Student: The target is Myomesin-2-like, from Euteleostomi: FRSAAFAEKNRGRVVGGLPDVVTIMEEKSLSLTCTVWGEPTPEVSWFKNEQEVASNEHTTVTFEGGKFASMLINKVTPDDSGKYSINVRNKYGGEFVEITVSVYRQGEKIPEPKLGQPKTTAATPVPAKSPAPPAKTPT

The starting minibinder is: SEEEDAEMEREFGMPKLERQKAIALIMVLIQKLAEGDPEAGEFMLDRVIEQFGGDREKVLRFAKRIKKDFDPQQQRNIDKVIRAVKRAIRRQNQ

The predicted pose of the binder on its target:
């Protein structure tokens, strides 16, 4: 058995690579990519509006090397707007990280992010803050 | 379009779902190259090449073809992938 500190150290988590908010023009492809970590290797699931996302002709999810998680949405439409999240979890626990995606039509007024970070239409390079329960998980 | 998908499938010998996976792997590779992690970069480059059956020239053509679907910043990132694939081709030819 292990202490609570050990469990917190080893639980599934997103190490980086996800933004809080993404705006993207329709018909462009969106990539949400991040690094995850946990010991043992975590399981990863993606959600849109609280429903799990599986790979299909529009959306692709991958998980490589037990560390690199990705969701690609091919040629986004306004219906792809919504709240997305990744759940990263192992036997010691995990977290959800949320991403808000807004797809705009050509010629529509753009809700632009104000950050001075390197720009991509896929995501900002700043790791998203955890949208999970408070950082000191009281479980 | 359906016509573009048929052209891509014929040229690369890959159905749409496999091409989508290839793009997703390329996006992961882009992130690892940007982070300056050479081990992660090599791992992901190998994953991308494997998706094309080891055919590095096919990876190169595919990366060039998909660029137009992305904004200019991502096109610059895809150019970094193209450079990495060209280096892999040169190593294979030594």
């Amino acid at each position: 058995f292990r202490s609570a500190a050990f469990a917190e150290k080893n639980r599934g988590r997103v190490v980086g690579g996800l933004p809080d908010v993404v705006t993207i023009m329709e018909e462009k492809s969106l990539s949400l990519t991040c690094t995850v970590w946990g010991e043992p290797t975590p399981e990863v699931s993606w959600f849109k509006n609280e429903q799990e996302v599986a790979s299909n002709e529009h959306t692709t999810v991958t998980f490589e090397g037990g560390k690199f998680a990705s969701m690609l949405i091919n040629k986004v439409t306004p219906d792809d707007s919504g709240k997305y999240s990744i759940n990263v979890r192992n036997k010691y626990g995990g977290e959800f990280v949320e991403i808000t995606v807004s797809v705009y039509r050509q010629g529509e007024k753009i809700p632009e992010p104000k950050l001075g970070q390197p720009k991509t239409t896929a995501a900002t390079p700043v790791p998203a803050k955890s949208p999970a329960p408070p950082a000191k998980t009281p479980t | 379009s359906e016509e573009e998908d048929a052209e891509m499938e014929r040229e690369f010998g890959m159905p749409k779902l496999e091409r989508q996976k290839a793009i997703a792997l390329i996006m992961v590779l882009i992130q690892k190259l940007a982070e300056g992690d050479p081990e992660a970069g090599e791992f992901m480059l190998d994953r991308v090449i494997e998706q094309f059956g080891g055919d590095r020239e096919k990876v190169l053509r595919f990366a060039k073809r998909i660029k137009k679907d992305f904004d200019p910043q991502q096109q610059r990132n895809i150019d970094k992938v193209i450079r990495a694939v060209k280096r892999a081709i040169r190593r294979q030819n030594q």

Tutor: All structures here, and all verdicts on whether binding rises, falls or holds, are computed rather than measured.

Student: What happens with Q20E+I23V in the binder?

Tutor: That variant ranks lower than the start. Q20, on helix 2, hydrogen-bonds to the target's T60 and N56 backbone and rests against its E57. E20 trades all that for a hydrogen bond to target N74. V23 still touches target L72, as I23 does, so the contacts point toward position 20, though this pair cannot separate the swaps.

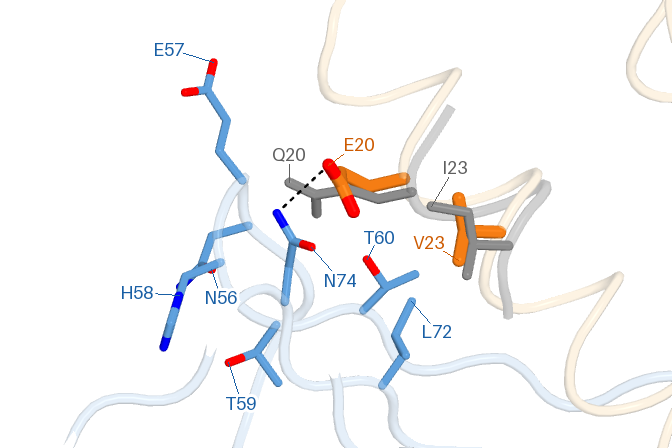
Q20E+I23V is shown with old side chains in gray, new ones in orange and target residues, including N56, E57, T60, L72 and N74, in blue. Dashes in these pictures mark polar contacts in a single prediction; the discussion ignores those that don't recur across predictions.

Student: How about A24S+M44A?

Tutor: It is predicted to bind far worse. A24 nestles against target T60 and L72, whereas the more polar serine only grazes target T62 and S70. On helix 3, trimming M44 to alanine removes its contact with target E64 and F68. The binder shifts, and Q20 loses its bond to the target's N56 backbone. Either swap could be responsible.

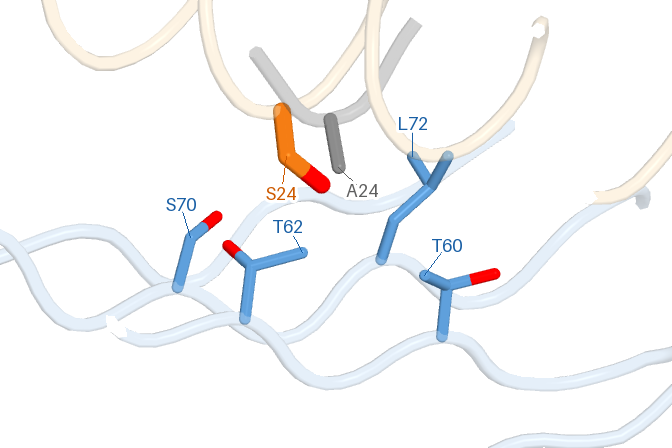
A24S is shown with target T60, T62, S70 and L72.

Student: And E35Y alone?

Tutor: It ranks lower. Binder E35 only brushes target T35, and the tyrosine finds no lasting partner. So small a change in contacts does not really explain the drop.

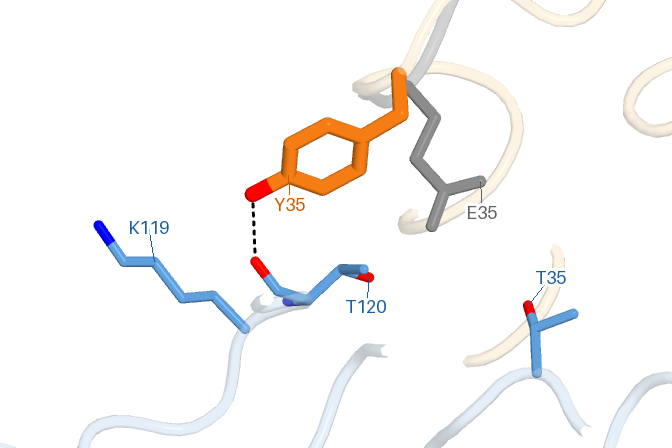
E35Y is shown with target T35, K119 and T120.

Student: What does K16E+K32L do?

Tutor: The pair is expected to reduce affinity. L32 keeps the lysine's contact with target F68 but cannot make its hydrogen bond to target T35. E16 brings a negative charge near target E57, and binder Q20 loses its bond to the target's N56 backbone. Repulsion is a plausible cause, but neither swap is isolated.

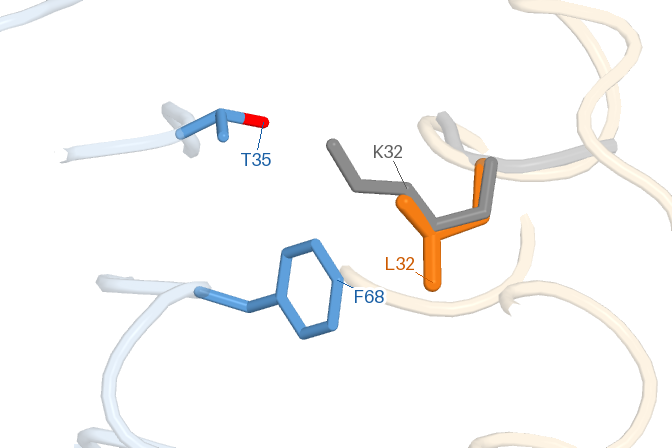
K32L is shown with target T35 and F68.

Student: How does L25D fare?

Tutor: It is predicted to bind worse. L25 lies against T62 and E64 on a target strand. Aspartate gives up that packing and sets its charge beside the like charge of E64, probably a poor trade. Binder R47 gains a salt bridge to that glutamate, apparently without making up the loss.

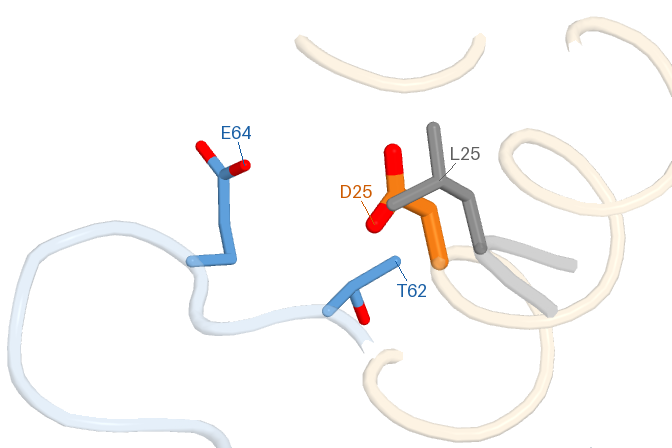
L25D is shown with target T62 and E64.

Student: What about A24F+E35Q?

Tutor: This variant ranks far lower. The binder cannot be placed reliably, so there are no new contacts to read. Since A24 sits against target T60 and L72 while E35 is peripheral, a reasonable guess is that the phenyl ring has no room.

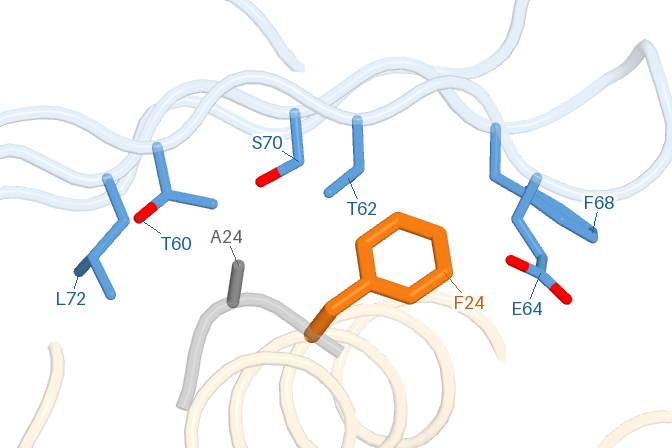
A24F is shown with target residues including T60, T62, S70 and L72.

Student: And Q20V+A40I?

Tutor: Predicted binding is far worse, again with no trustworthy placement. Valine cannot supply the side-chain hydrogen bonds of Q20, and isoleucine may crowd the spot where A40, on helix 3, meets target F68. Both ideas are inferences from the starting structure.

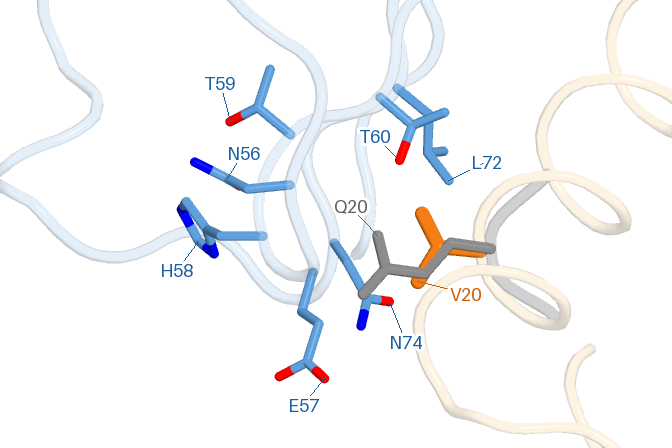
Q20V is shown with target residues including N56, E57 and T60.

Student: What does Q20E do on its own?

Tutor: It ranks lower. E20 still touches target E57, but the hydrogen bonds to the target's N56 backbone and T60 disappear, and the binder shifts. Glutamate has nearly the shape of glutamine, yet lacks its hydrogen-bond donor and adds charge beside an acidic residue. That suggests this site prefers a neutral amide.

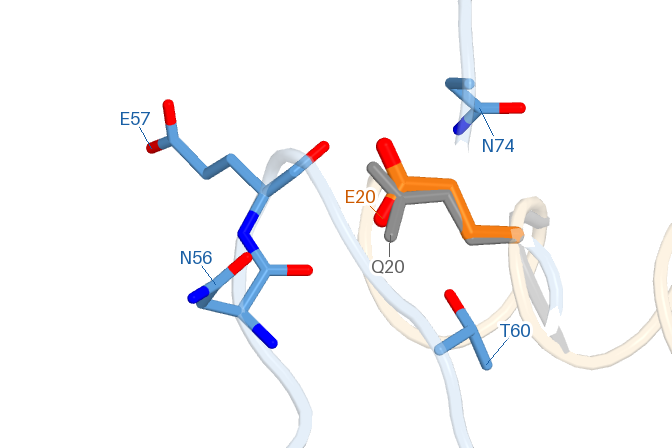
Q20E is shown with target N56, E57, T60 and N74, with the old binder laid onto the new pose.

Student: How about M44K?

Tutor: That swap is expected to reduce affinity. Methionine lies against target E64 and F68, while lysine only skims F68, and the binder moves. One might expect lysine to pair with the glutamate, but no salt bridge appears. Nonpolar packing seems to matter here, which also fits the variant containing M44A.

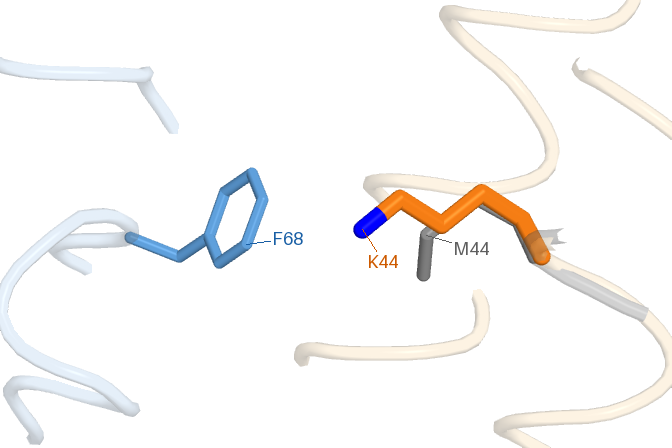
M44K is shown with target F68, with the old binder laid onto the new pose.

Student: What comes of R47N+Q74T?

Tutor: It ranks lower, so the start remains the running best. N47 hydrogen-bonds to target E64, which R47 only grazes, and binder position 74 has no lasting contact either way. The contacts leave the decline unexplained, and an added hydrogen bond evidently guarantees nothing.

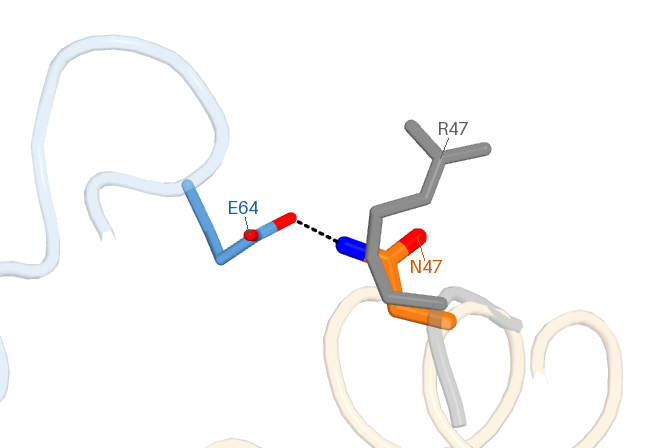
R47N is shown with target E64.

Student: And K32V+Q73I?

Tutor: This variant is predicted to bind far better and becomes the running best. V32 keeps the contact with target F68 and gives up the bond to target T35, which binder E35 now makes. Binder R47 gains a salt bridge to target E64, and binder K68 a backbone hydrogen bond to target K28, although Q31 loses its bond to the target's T33 backbone. Position 73 makes no persistent contact before or after. A compact nonpolar residue at 32 may help its neighbors settle, but the earlier pair containing K32L ranks lower, and Q73I could act indirectly, so the credit stays with the pair.

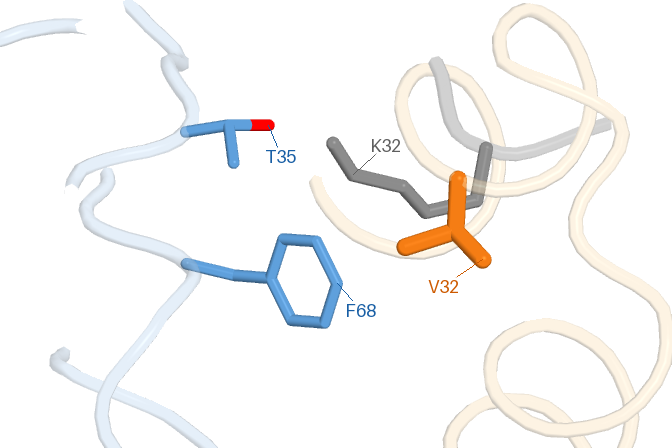
K32V is shown with target T35 and F68.

Student: With those swaps carried forward, what does M27Y+D69Y do?

Tutor: It ranks lower than the running best. Y27 reaches target S29 and L72 in addition to S31, which M27 already touches. However, Y69 loses the backbone-to-backbone hydrogen bond that D69 makes with target S29, and the salt bridges from binder E4 to target K75 and binder R47 to target E64 vanish. Those losses may outweigh the broader packing.

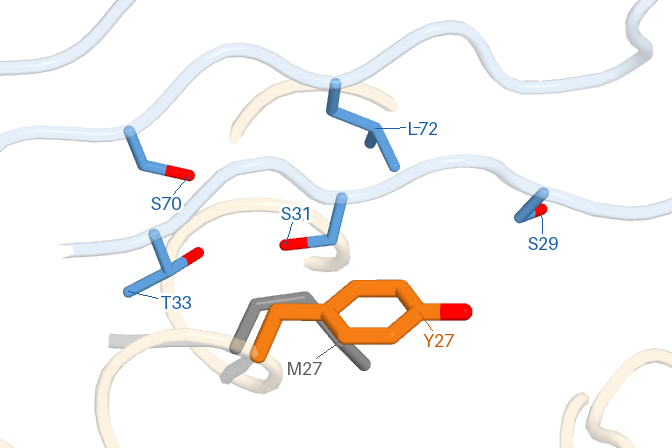
M27Y is shown with target residues including S29, S31 and L72.

Student: What about K21G+A24E?

Tutor: It is expected to reduce affinity greatly. G21 loses the lysine's contact with target T62. E24 looks well connected, hydrogen-bonding to target T60, T62 and S70, but burying a charge where alanine fits is probably costly. Glycine can also destabilize a helix, so both swaps are suspects.

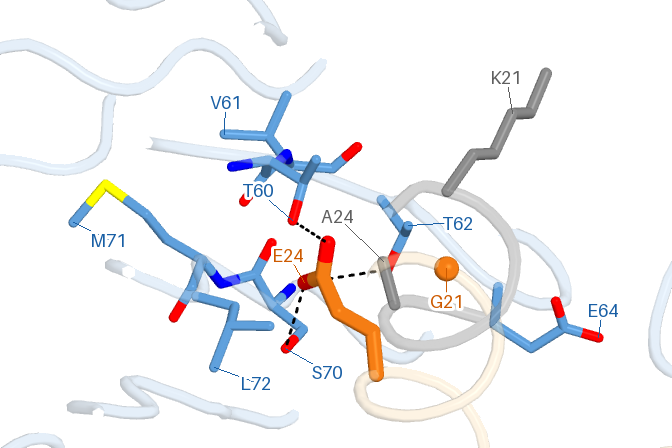
K21G+A24E is shown with target residues including T60, T62, S70 and L72.

Student: How does I23V+F43Y compare?

Tutor: It ranks about the same, and neither swap is kept. V23 preserves the contact with target L72, while Y43 loses the phenylalanine's contact with target G65. Unless their effects cancel, both positions seem to tolerate a conservative change.

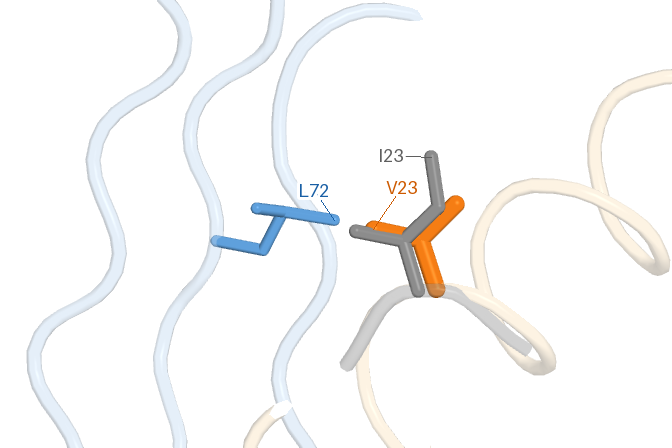
I23V is shown with target L72.

Student: And Q20R+D37P?

Tutor: That pair is predicted to bind far worse. R20 leans on target N74 and abandons the glutamine's hydrogen bonds to the target's N56 backbone and T60. In a binder loop, P37 loses a faint contact with target K67. Arginine may be too long for its site, though proline could also distort the loop.

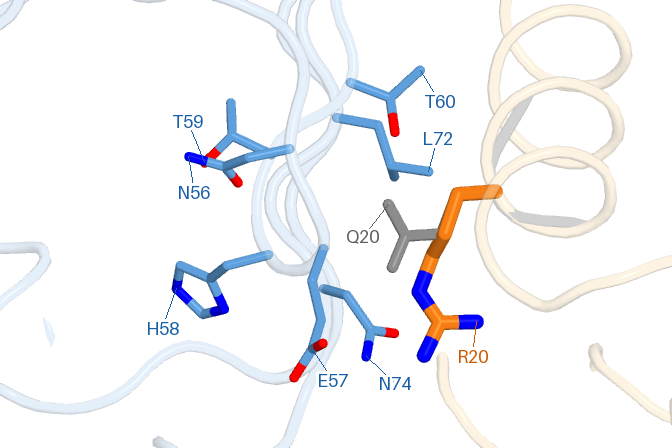
Q20R is shown with target residues including N56, E57, T60 and N74.

Student: What about Q20N?

Tutor: It ranks higher and joins the running best. In place of the glutamine's bonds to target N56 and T60, N20 hydrogen-bonds to the target's E57 backbone and N74. Binder K16 also settles against target E57. As a lone swap, Q20N earns the credit. The shorter neutral amide seems well suited to linking these two target loops, whereas reaching N74 alone, as E20 does in Q20E+I23V, appears insufficient.

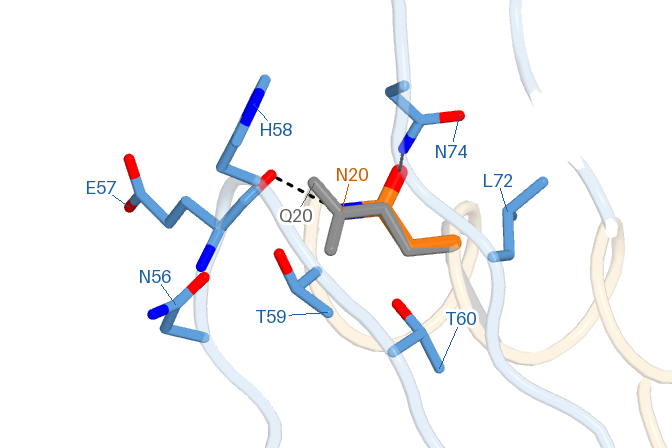
Q20N is shown with target residues including N56, E57, T60 and N74.

Student: What happens with I23T+I30A?

Tutor: The pair is expected to enhance affinity, and both swaps are carried forward. T23 still touches target L72, and position 30 has no lasting target contact with either side chain. The differences lie elsewhere: binder Q31 gains hydrogen bonds to the backbones of target G17 and T33, and binder L25 meets target T62, while binder E35 lets go of target T35. Smaller side chains may let helix 2 seat differently, but which swap matters is unresolved.

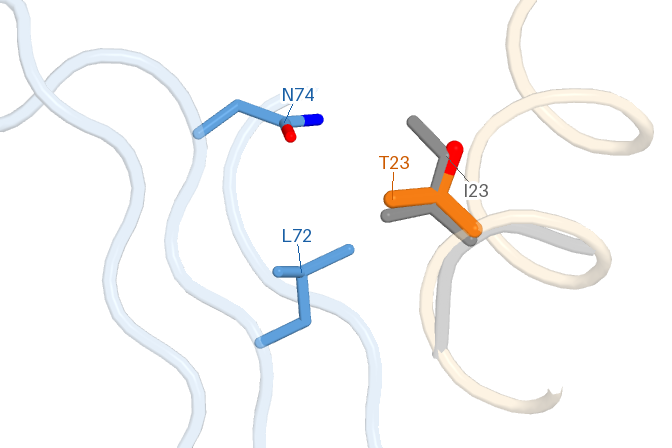
I23T is shown with target L72 and N74.

Student: How about K16T+F43Y?

Tutor: Predicted binding is essentially unchanged, so the running best stands. T16 rests more fully against target E57 than the lysine does. Y43 adds a hydrogen bond to the target's G65 backbone but gives up the phenylalanine's packing against target E64 and F68. The gains and losses may simply balance.

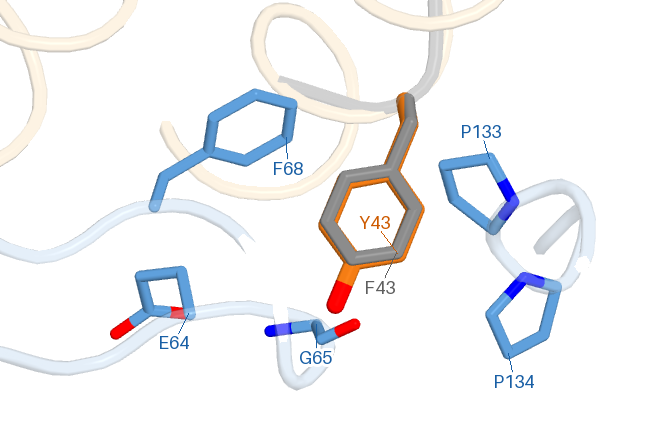
F43Y is shown with target residues including E64, G65 and F68, with the old binder laid onto the new pose.

Student: And D55N?

Tutor: It ranks level with the running best and is not kept. This binder loop position makes no sustained contact as either aspartate or asparagine, which fits the lack of effect.

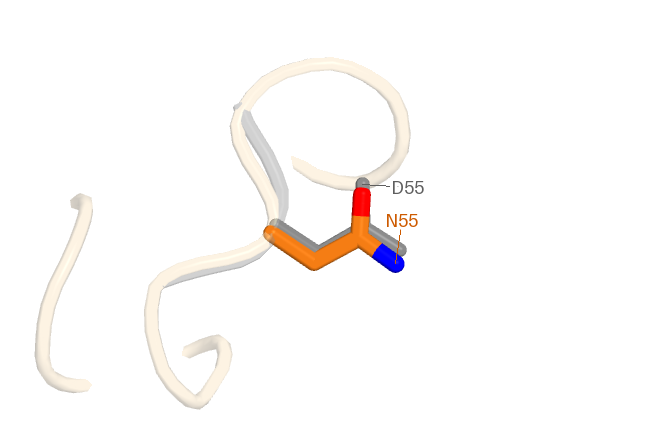
D55N is shown with no target residue close enough to draw.

Student: Which design ranks highest overall?

Tutor: The one carrying Q20N+I23T+I30A+K32V+Q73I. It is predicted to bind far better than the start, and its interface is modelled with confidence. Its sequence is: SEEEDAEMEREFGMPKLERNKATALIMVLAQVLAEGDPEAGEFMLDRVIEQFGGDREKVLRFAKRIKKDFDPIQQRNIDKVIRAVKRAIRRQNQ

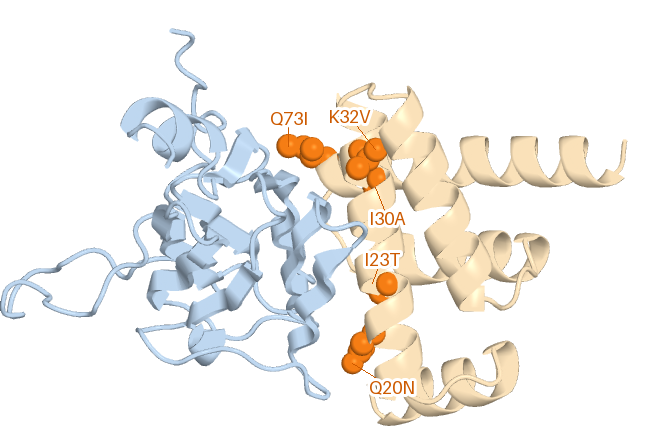
The whole final complex is shown with the target in pale blue, the binder in pale orange and the side chains that differ from the start as orange spheres.

Student: So what does this target want from a binder?

Tutor: The predictions favor a helix 2 that lies against the target's strands, with mostly compact or nonpolar side chains. T23 and A24 meet target L72, L25 covers target T62 and E64, M27 touches target S31, and V28 and V32 gather around target F68. From helix 3, A40, F43 and M44 surround that same ring.

They also favor neutral amides flanking this patch: N20 for the target's E57 backbone and N74, and Q31 for the target's G17 and T33 backbones. Around the rim, binder R47 pairs with target E64, and binder E4 and D69 with target K75. The binder's K68 and D69 add backbone hydrogen bonds with target K28 and S29, while its F70 rests on target S29 and L72.

Single swaps argue against an acid at binder position 20 or 25, lysine at 44 and tyrosine at 35. With less certainty, because the swaps come in pairs, the predictions disfavor anything larger than alanine at 24, valine or arginine at 20, and alanine at 44. Overall, they favor side chains that fit the available space and local charge over those that merely add contacts.